Researcher: The target is an aryl sulfotransferase from Scleractinia, the stony corals.

Target sequence: MQHGLGTTWLQEILWQLYNNGEKSRAKIFDRVPMLERGTSPDRVDVRSLPSPRLLHSHVTYDVIPKGKSDETWCKYVYVARNPKDVAVSFYEFMKDHGSAAGYNGPWEFFARLFVEGKVSYGPWNDHALGWWKHKDDPNVLFLKFEDLKMDLPSGVRAIAEFLDKPLTEDVINKIAEQCSFKGMMKNASNYWLQGTAEGPKLLRKGEIGDWKNYFTPELNKKFENEVMNKLRGTGLEFDFGN

Starting minibinder: MEYKEILKKLLLYSGMVLKYDENGDYVIIYMRDGKVYAEISVSGKRKIVELDVDDTFEEIKKEALKRYEEYKKLQ

Folding the sequences together gives this model.
Amino acid sequence: MQHGLGTTWLQEILWQLYNNGEKSRAKIFDRVPMLERGTSPDRVDVRSLPSPRLLHSHVTYDVIPKGKSDETWCKYVYVARNPKDVAVSFYEFMKDHGSAAGYNGPWEFFARLFVEGKVSYGPWNDHALGWWKHKDDPNVLFLKFEDLKMDLPSGVRAIAEFLDKPLTEDVINKIAEQCSFKGMMKNASNYWLQGTAEGPKLLRKGEIGDWKNYFTPELNKKFENEVMNKLRGTGLEFDFGN
Amino acid sequence: MEYKEILKKLLLYSGMVLKYDENGDYVIIYMRDGKVYAEISVSGKRKIVELDVDDTFEEIKKEALKRYEEYKKLQ
């Protein structure tokens, strides 16, 4: 997923899976570092990272480092979200991070940029479909945000199985409760970016169908024609909260 | 190619709004097919300029803003 609450959500789930359902008071970015930013190296060599290391990234499949073929093998858990809710989530994220490079324009202009793929990490279709093409690879787990939202225990169980982490149902349900929006808000400062005064705004309620509060019929038609049309015939479908 | 350099370009250039003013005039930077562009709009008239992908981020920003000011003077 390019941006939005789903990435932070998945990071917390993964961390708790590797920590037997324990919670942490540490910031999520310290526990699951962002690959793109590293700890200031001019180059990142995946072979030099200790295993197992939890990382998060927003890059396309073609760009993401693939592990070496000998003894270590990178597993990728990808979360896609319907592009209409992504556009809204990304707009709200850009608005809240008002630096000199932050976004101060209207929703309608941002939505146009999103449709045209003139946003961070490029066109949503290229990103999502690039990962979708690899959904059947043994080291890729392709998830939908909306599926996780509707049945989080099942999502946690699927991730645990993918990672070869056999957990009891009690631990799975514990993780699911702790990783619910309400559960994560009990430690909201864990999801606060350093340098912003507005913690948990990065962790929005994540409702399916929030796009309906922003989209006009004209914008919706543009999304259908320009974004959703490219999904036709691929088998990739989403719940838009109907 | 270094993964870090690829990641930097994707993060910094693939969608940045350098300016959006009260008149709806703007300058944005975006990347497409390995090339970097500035899109400039003044009074509803749009111009797209290819920038040097091998320049530093600061050089790209300066050039985009320079082209915006030049275009604005011509309008």
């Amino acid at each position: 997923m390019q941006h939005g609450l789903g990435t932070t959500w998945l990071q917390e789930i993964l961390w708790q899976l590797y920590n037997n359902g324990e919670k942490s008071r540490a910031k999520i970015f310290d526990r699951v570092p962002m690959l793109e930013r590293g700890t200031s190296p001019d180059r990142v060599d995946v072979r030099s990272l200790p295993s197992p290391r939890l990382l998060h990234s927003h890059v396309t499949y073609d760009v993401i480092p693939k592990g070496k073929s000998d003894e270590t093998w990178c597993k990728y858990v990808y979360v896609a979200r319907n592009p209409k809710d992504v556009a809204v989530s990304f707009y709200e994220f850009m608005k809240d991070h008002g630096s000199a490079a932050g976004y101060n324009g209207p929703w309608e202009f941002f939505a146009r940029l999103f449709v045209e793929g003139k946003v961070s990490y490029g066109p949503w279709n290229d990103h999502a479909l690039g990962w979708w093409k690899h959904k059947d690879d043994p080291n890729v787990l392709f998830l939908k945000f909306e599926d996780l939202k509707m049945d989080l225990p099942s999502g946690v169980r699927a991730i645990a199985e993918f990672l070869d982490k056999p957990l009891t149902e009690d631990v799975i349900n514990k993780i699911a409760e702790q990783c619910s929006f309400k559960g994560m808000m009990k430690n909201a400062s864990n999801y606060w970016l350093q340098g912003t005064a507005e913690g948990p705004k990065l962790l929005r309620k994540g409702e399916i169908g929030d796009w309906k509060n922003y989209f006009t019929p004209e914008l919706n038609k543009k999304f259908e024609n320009e974004v959703m049309n490219k999904l036709r015939g691929t088998g990739l479908e989403f719940d838009f909260g109907n | 190619m270094e993964y870090k350099e690829i990641l930097k370009k994707l993060l910094l250039y693939s969608g940045m709004v350098l300016k959006y003013d009260e008149n709806g005039d703007y300058v944005i930077i975006y990347m497409r097919d390995g090339k970097v562009y500035a899109e400039i709009s003044v009074s509803g008239k749009r111009k797209i300029v290819e920038l040097d992908v091998d320049d530093t981020f600061e050089e790209i920003k300066k050039e985009a803003l320079k082209r915006y000011e030049e275009y604005k003077k011509l309008q």

Modeller: Every structure and binding effect here is inferred by computation, not observed.

Researcher: The first step is Y20F+Y26R+R32H. Binder Tyr20 rests on target Gly105, Pro106 and Phe109, binder Tyr26 meets target Phe109 and Arg112, and binder Arg32 hydrogen-bonds to the target backbone at Glu116 and Gly117. What happens?

Modeller: A large predicted loss, with no reliable placement of the binder. Arginine at 26 may repel target Arg112, but the substitutions cannot be judged separately.

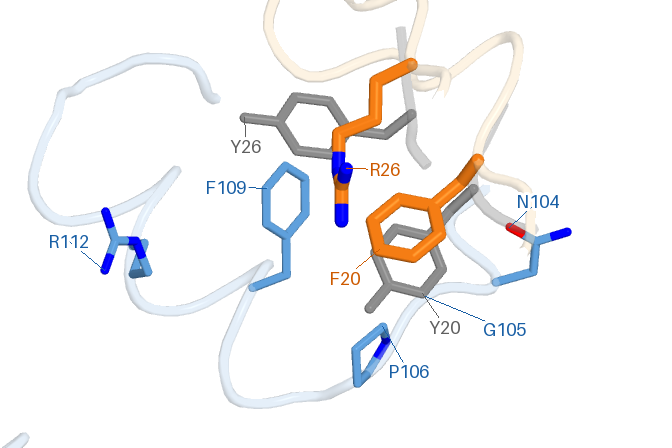
Y20F and Y26R near target Pro106, Phe109 and Arg112, with old side chains gray, new ones orange and target residues blue. The close-ups each come from a single predicted structure, whose polar contacts are dashed; the description keeps to bonds found in a majority of the models.

Researcher: And L11R+S14I+R46E? In the binder's helix, Leu11 touches target Tyr121, and Ser14 contacts target Val119, Ser120 and Tyr121. Binder Arg46, on the fourth strand, lies near target Arg112 and Lys118.

Modeller: This is predicted to stabilize the complex and becomes the running best. The pose shifts: binder Arg11 has no lasting contact, Ile14 grazes target Val119, and Glu46 grazes target Arg112. Relief of repulsion between positive charges is a plausible reason, though it is not isolated.

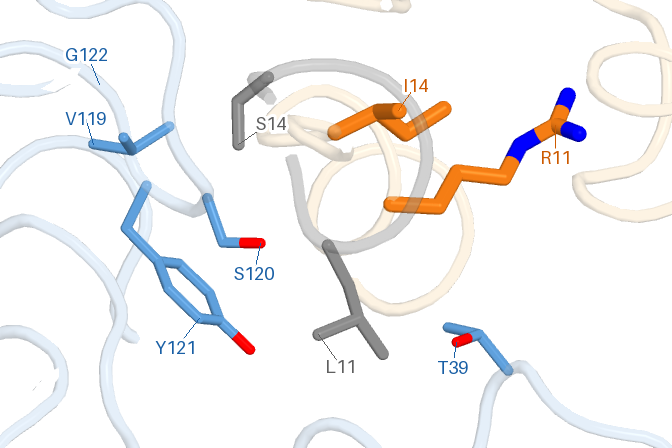
S14I and L11R near target Val119, Ser120 and Tyr121.

Researcher: Next is G15L+Y30F+E46D. Binder Gly15, in a loop, bonds through its backbone to target Ser120. Binder Tyr30 leans on target Lys118, and Glu46 has its light contact.

Modeller: It is expected to hurt badly, and no dependable pose emerges. Leucine may crowd a loop that glycine lets approach the target closely.

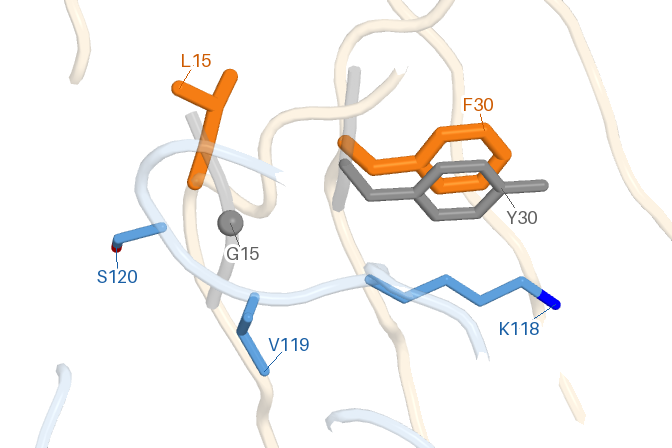
G15L and Y30F, overlaid on the earlier pose, near target Lys118, Val119 and Ser120.

Researcher: What about Y13Q+I14S+M16G? Binder Tyr13, in the helix, touches target Thr60, Val63 and Tyr121. Binder Ile14 skims target Val119, while Met16 holds nothing steadily.

Modeller: The prediction is essentially unchanged, so the running best stands. Binder Gln13 still reaches target Val63 and keeps the backbone bond to Tyr121, while binder Ser14 and Gly16 make only glancing contacts. Glutamine apparently covers much of the ring's role.

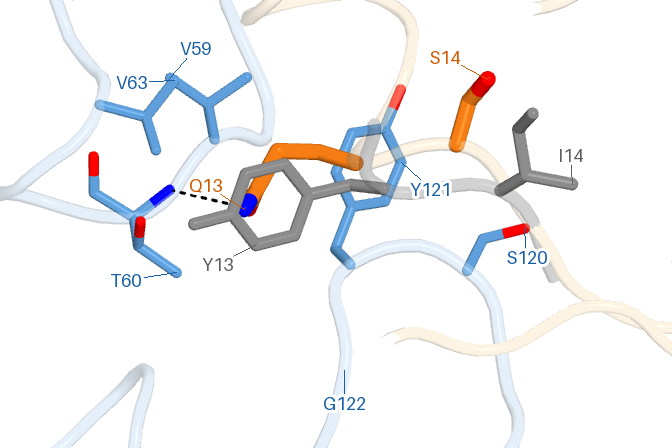
Y13Q and I14S near target Thr60, Val63 and Tyr121.

Researcher: Then I6R+Y26M+Y30E. Binder Ile6, in the helix, sits against target Pro65. On the binder's second strand, Tyr26 meets target Phe109 and Arg112, and Tyr30 meets target Lys118.

Modeller: That is predicted to destabilize the complex. The binder docks differently, with Arg6 touching target Phe109 and forming a salt bridge with target Glu108. Binder Met26 and Glu30 find no steady partners, suggesting the new bridge cannot replace the tyrosine contacts.

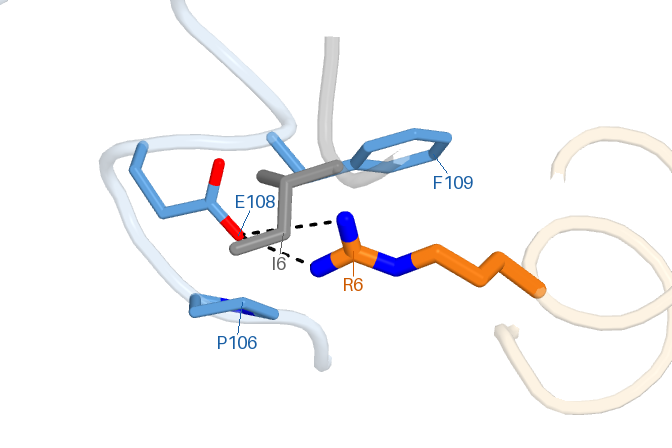
I6R near target Glu108 and Phe109, with the old binder overlaid on the new pose.

Researcher: How does K8R+V17A+E46A fare? Binder Lys8 has no stable contact, Val17 on the first strand touches target Tyr103 and Phe109, and binder Glu46 brushes target Arg112.

Modeller: There is no appreciable predicted change, and it is not adopted. Binder Ala17 still touches target Tyr103, while binder Arg8 and Ala46 stay unengaged. Perhaps losing the arginine at 46 matters more than gaining an acid.

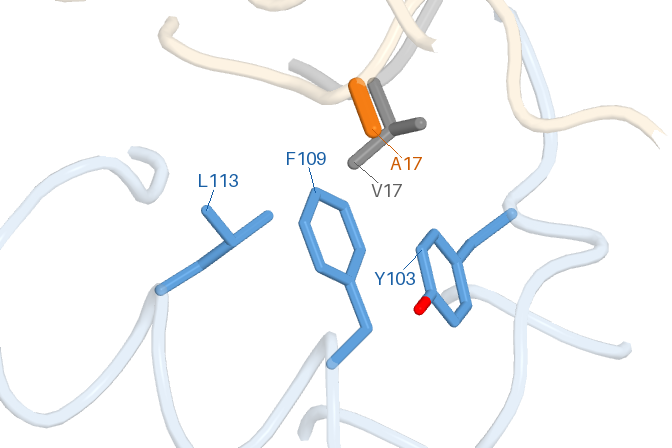
V17A near target Tyr103 and Phe109.

Researcher: Now Y3E+L7W+K8L, all in the helix. Binder Tyr3 lies against target Val46 and Arg47, binder Leu7 against target Gly38 and Thr39, and binder Lys8 is free.

Modeller: A predicted loss. Binder Glu3 and Leu8 engage nothing consistently, and Trp7 keeps only target Thr39. Glutamate probably lacks the ring's packing surface, and tryptophan may be too bulky.

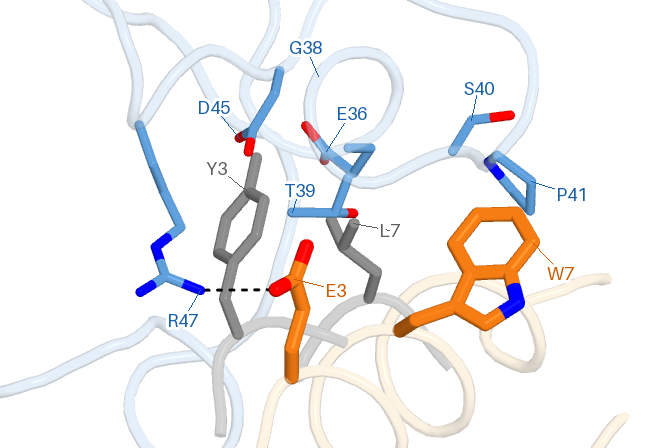
Y3E and L7W near target Gly38, Thr39 and Arg47.

Researcher: And Y3L+R32Y+E46W? Binder Tyr3 covers target Val46 and Arg47, binder Arg32 bonds to the backbone of target Glu116, and binder Glu46 skims target Arg112.

Modeller: These are expected to hurt. Binder Leu3 retains only target Arg47, and neither new aromatic finds a partner. The smaller side chain and the missing hydrogen bond could both contribute.

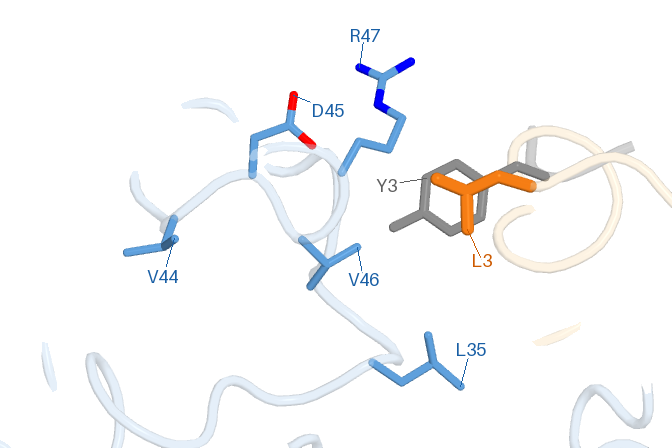
Y3L near target Val46 and Arg47.

Researcher: Next, Y3F+L18M+I28Q. Binder Tyr3 has those same contacts, Leu18 has none that persist, and Ile28, on the second strand, nestles among target Phe109, Leu113 and Lys118.

Modeller: The combination is predicted to destabilize the complex. In a shifted pose, binder Phe3 moves to target Leu35, binder Met18 stays idle, and Gln28 keeps only target Leu113. A polar amide may suit that largely hydrophobic patch poorly.

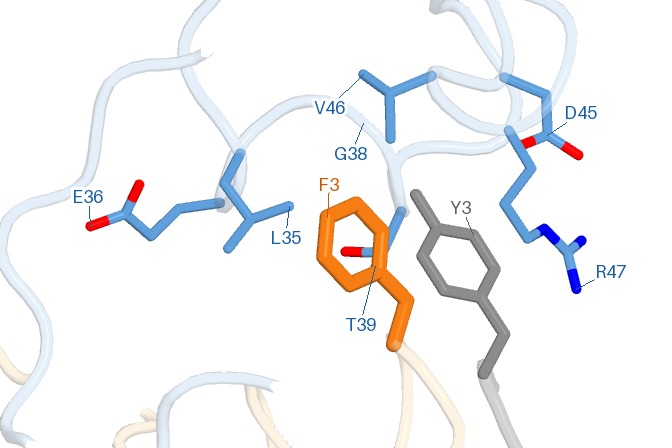
Y3F near target Leu35, Val46 and Arg47.

Researcher: What of Y13F+E39L+E46S? Binder Tyr13 hydrogen-bonds to target Thr60. Binder Glu39, on the third strand, forms salt bridges with target Arg112 and Lys118, and binder Glu46 lightly touches that arginine.

Modeller: The predicted loss is large, and the binder's position becomes uncertain. Since alanine at 46 is tolerated in an earlier step, I suspect the lost salt bridges more than the serine.

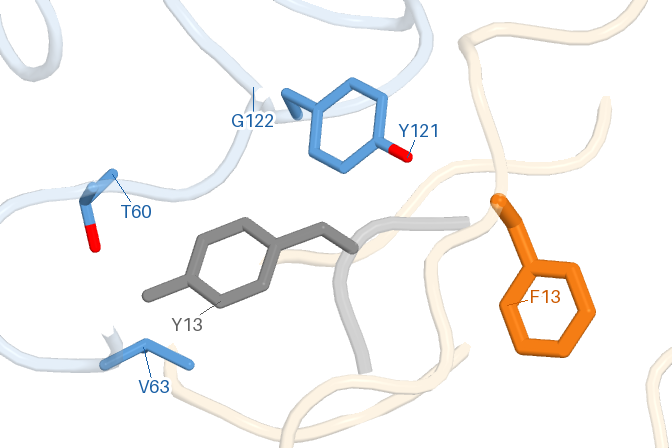
Y13F, overlaid on the earlier pose, near target Thr60, Val63 and Tyr121.

Researcher: Then G15S+Y20N+R32Q. Binder Gly15 bonds to target Ser120, binder Tyr20 spans target Gly105, Pro106 and Phe109, and binder Arg32 reaches the backbone of target Glu116.

Modeller: Expect this to hurt considerably. Binder Ser15 still bonds to target Ser120, but binder Gln32 loses hold. Binder Asn20 touches target Phe109 and hydrogen-bonds to Tyr103, probably a poor trade for a broad ring against glycine and proline.

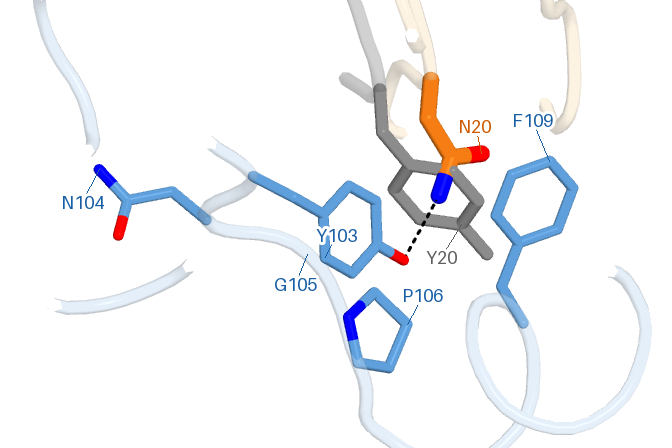
Y20N near target Tyr103, Pro106 and Phe109.

Researcher: And R11Q+Y13L+Y20K? Binder Arg11 lacks a steady partner, Tyr13 touches target Thr60, Val63 and Tyr121, and binder Tyr20 covers target Gly105, Pro106 and Phe109.

Modeller: They are predicted to destabilize the complex greatly. Binder Gln11 and Leu13 have no lasting contacts, while Lys20 keeps target Pro106 and Phe109. Leucine may fit position 13 less well than glutamine, and lysine offers no flat face for packing.

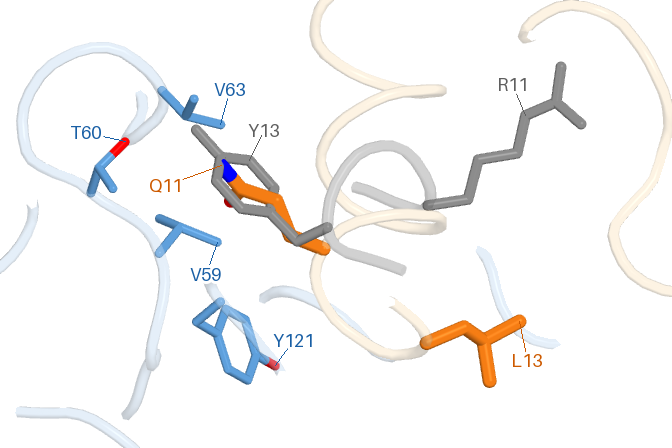
Y13L and R11Q near target Val63 and Tyr121, with the old binder overlaid on the new pose.

Researcher: Next comes L7T+G15L+Y30T. Binder Leu7 meets target Gly38 and Thr39, binder Gly15 bonds to target Ser120, and binder Tyr30 rests on target Lys118.

Modeller: A large predicted loss, without a trustworthy pose. Both variants with leucine at 15 behave this way, but both also replace binder Tyr30, so the cause stays ambiguous.

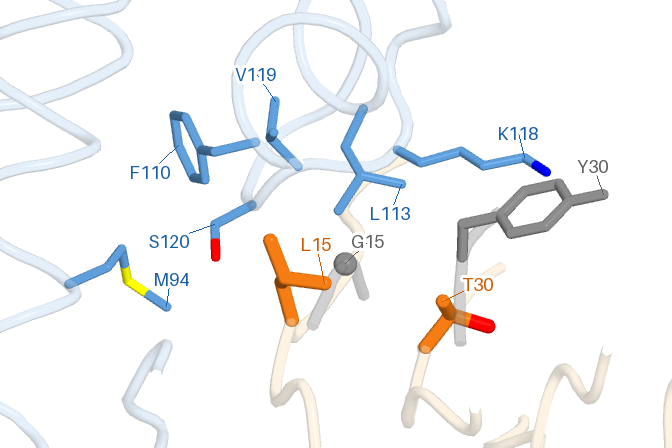
G15L and Y30T near target Lys118, Val119 and Ser120.

Researcher: How about Y13L+Y26L+Y30Q? These binder tyrosines touch, respectively, target Thr60, Val63 and Tyr121; Phe109 and Arg112; and Lys118.

Modeller: Replacing them is expected to hurt severely, and the docking is unresolved. Removing rings from both helix and sheet probably strips away too much packing surface.

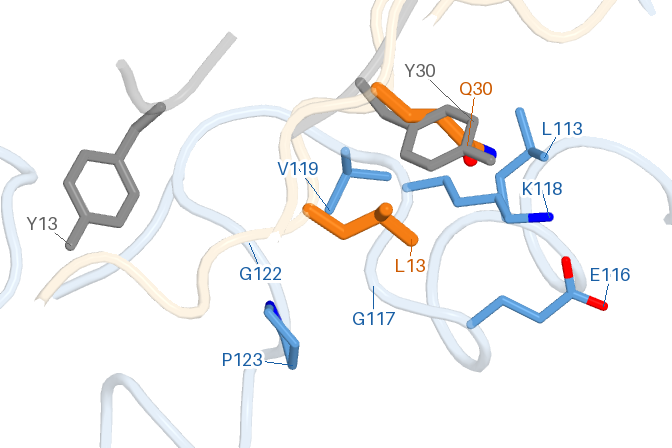
Y13L and Y30Q, overlaid on the earlier pose, near target Lys118, Val119 and Gly122.

Researcher: Now Y3F+L7I+M16G. Binder Tyr3 contacts target Val46 and Arg47, binder Leu7 contacts target Gly38 and Thr39, and binder Met16 is unengaged.

Modeller: A predicted gain, making this the running best. The pose shifts: binder Phe3 adds target Thr39, binder Ile7 touches target Leu35 and Thr39, and binder Gly16 stays free. Binder Ile14 now reaches target Met34, although binder Tyr13 loses its bond to target Thr60. The helix seems better seated on hydrophobic surface. Y3F and M16G each appear earlier without a gain, so L7I or the combination may be responsible.

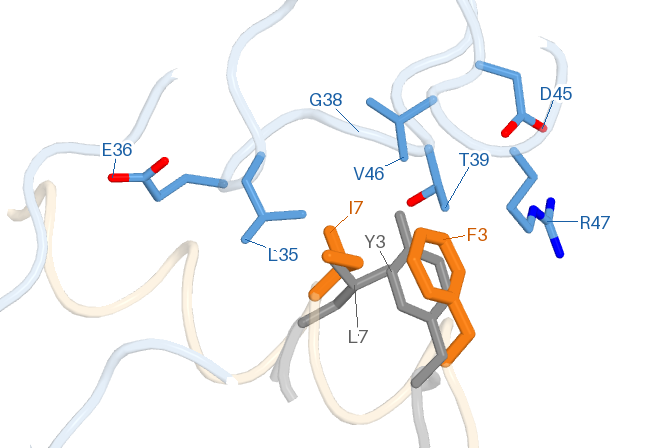
Y3F and L7I near target Leu35, Thr39, Val46 and Arg47.

Researcher: Then L10H+R11H+E39N. Binder Leu10, in the helix, touches target Leu35, Glu36 and Pro65. Binder Arg11 sits near the like-charged target Arg37, and binder Glu39 pairs with target Arg112 and Lys118.

Modeller: This is predicted to destabilize the complex sharply. Binder His10 keeps only target Glu36, binder His11 has no partner, and Asn39 merely brushes target Lys118. Lost hydrophobic packing and salt bridges likely outweigh any eased repulsion.

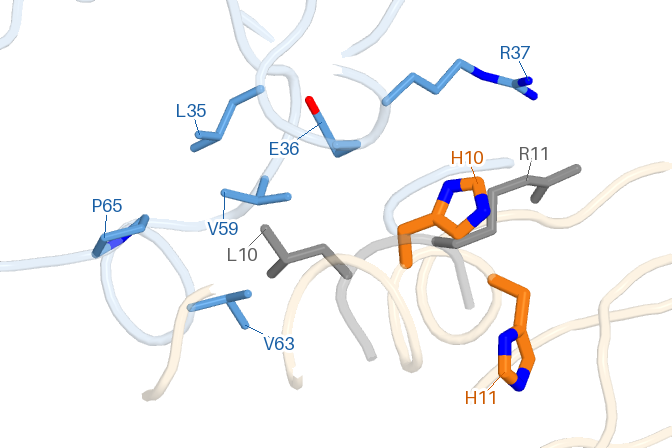
L10H and R11H near target Leu35, Glu36, Arg37 and Pro65.

Researcher: And K4N+Y20I+R32Y? Binder Lys4, in the helix, lies near target Arg47. Binder Tyr20 covers target Tyr103, Gly105, Pro106 and Phe109, and binder Arg32 bonds to the target backbone at Glu116 and Gly117.

Modeller: The result is a large predicted loss. Binder Asn4 gains a hydrogen bond to target Arg47, but binder Ile20 keeps only target Gly105 and Phe109, and binder Tyr32 is disengaged. The new bond apparently cannot compensate.

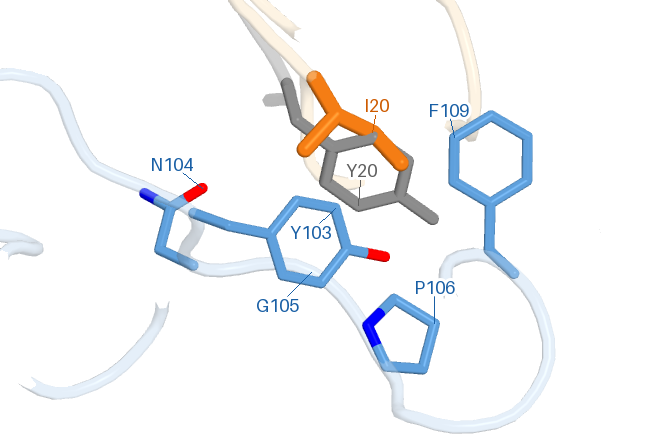
Y20I near target Tyr103, Gly105, Pro106 and Phe109.

Researcher: Which design is best overall?

Modeller: The one carrying Y3F+L7I+L11R+S14I+M16G+R46E. It shows a large predicted gain over the start and a confidently modelled interface, in which binder Glu46 forms a salt bridge with target Arg112.

Final sequence: MEFKEIIKKLRLYIGGVLKYDENGDYVIIYMRDGKVYAEISVSGKEKIVELDVDDTFEEIKKEALKRYEEYKKLQ

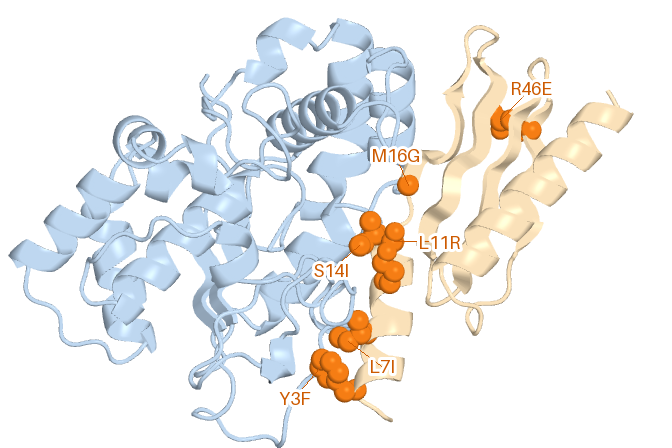
The final complex, with the target pale blue, the binder pale orange and side chains that differ from the start as orange spheres.

Researcher: What does this target want from a binder?

Modeller: With the caveat that every step changes several residues, the predictions favor a hydrophobic helix face. That means an aromatic at binder position 3 against target Val46 and Arg47, with binder Ile7, Leu10 and Ile14 along the target loop from Met34 to Thr39. Binder position 13, beside target Val63 and Tyr121, suits tyrosine and appears to tolerate glutamine, while glycine is the safest choice at 15.

On the binder's sheet, they favor Tyr20, Tyr26, Ile28 and Tyr30 over the target's Pro106, Phe109, Leu113 and Lys118. Binder Arg32 supplies hydrogen bonds to the target backbone, and binder Glu39 complements target Arg112 and Lys118, with an acid or alanine at binder position 46.

They disfavor positive charge facing that basic pair, bulk at binder positions 7 and 15, removing the acid at 39, and trading broad aromatic or hydrophobic contacts for isolated polar bonds.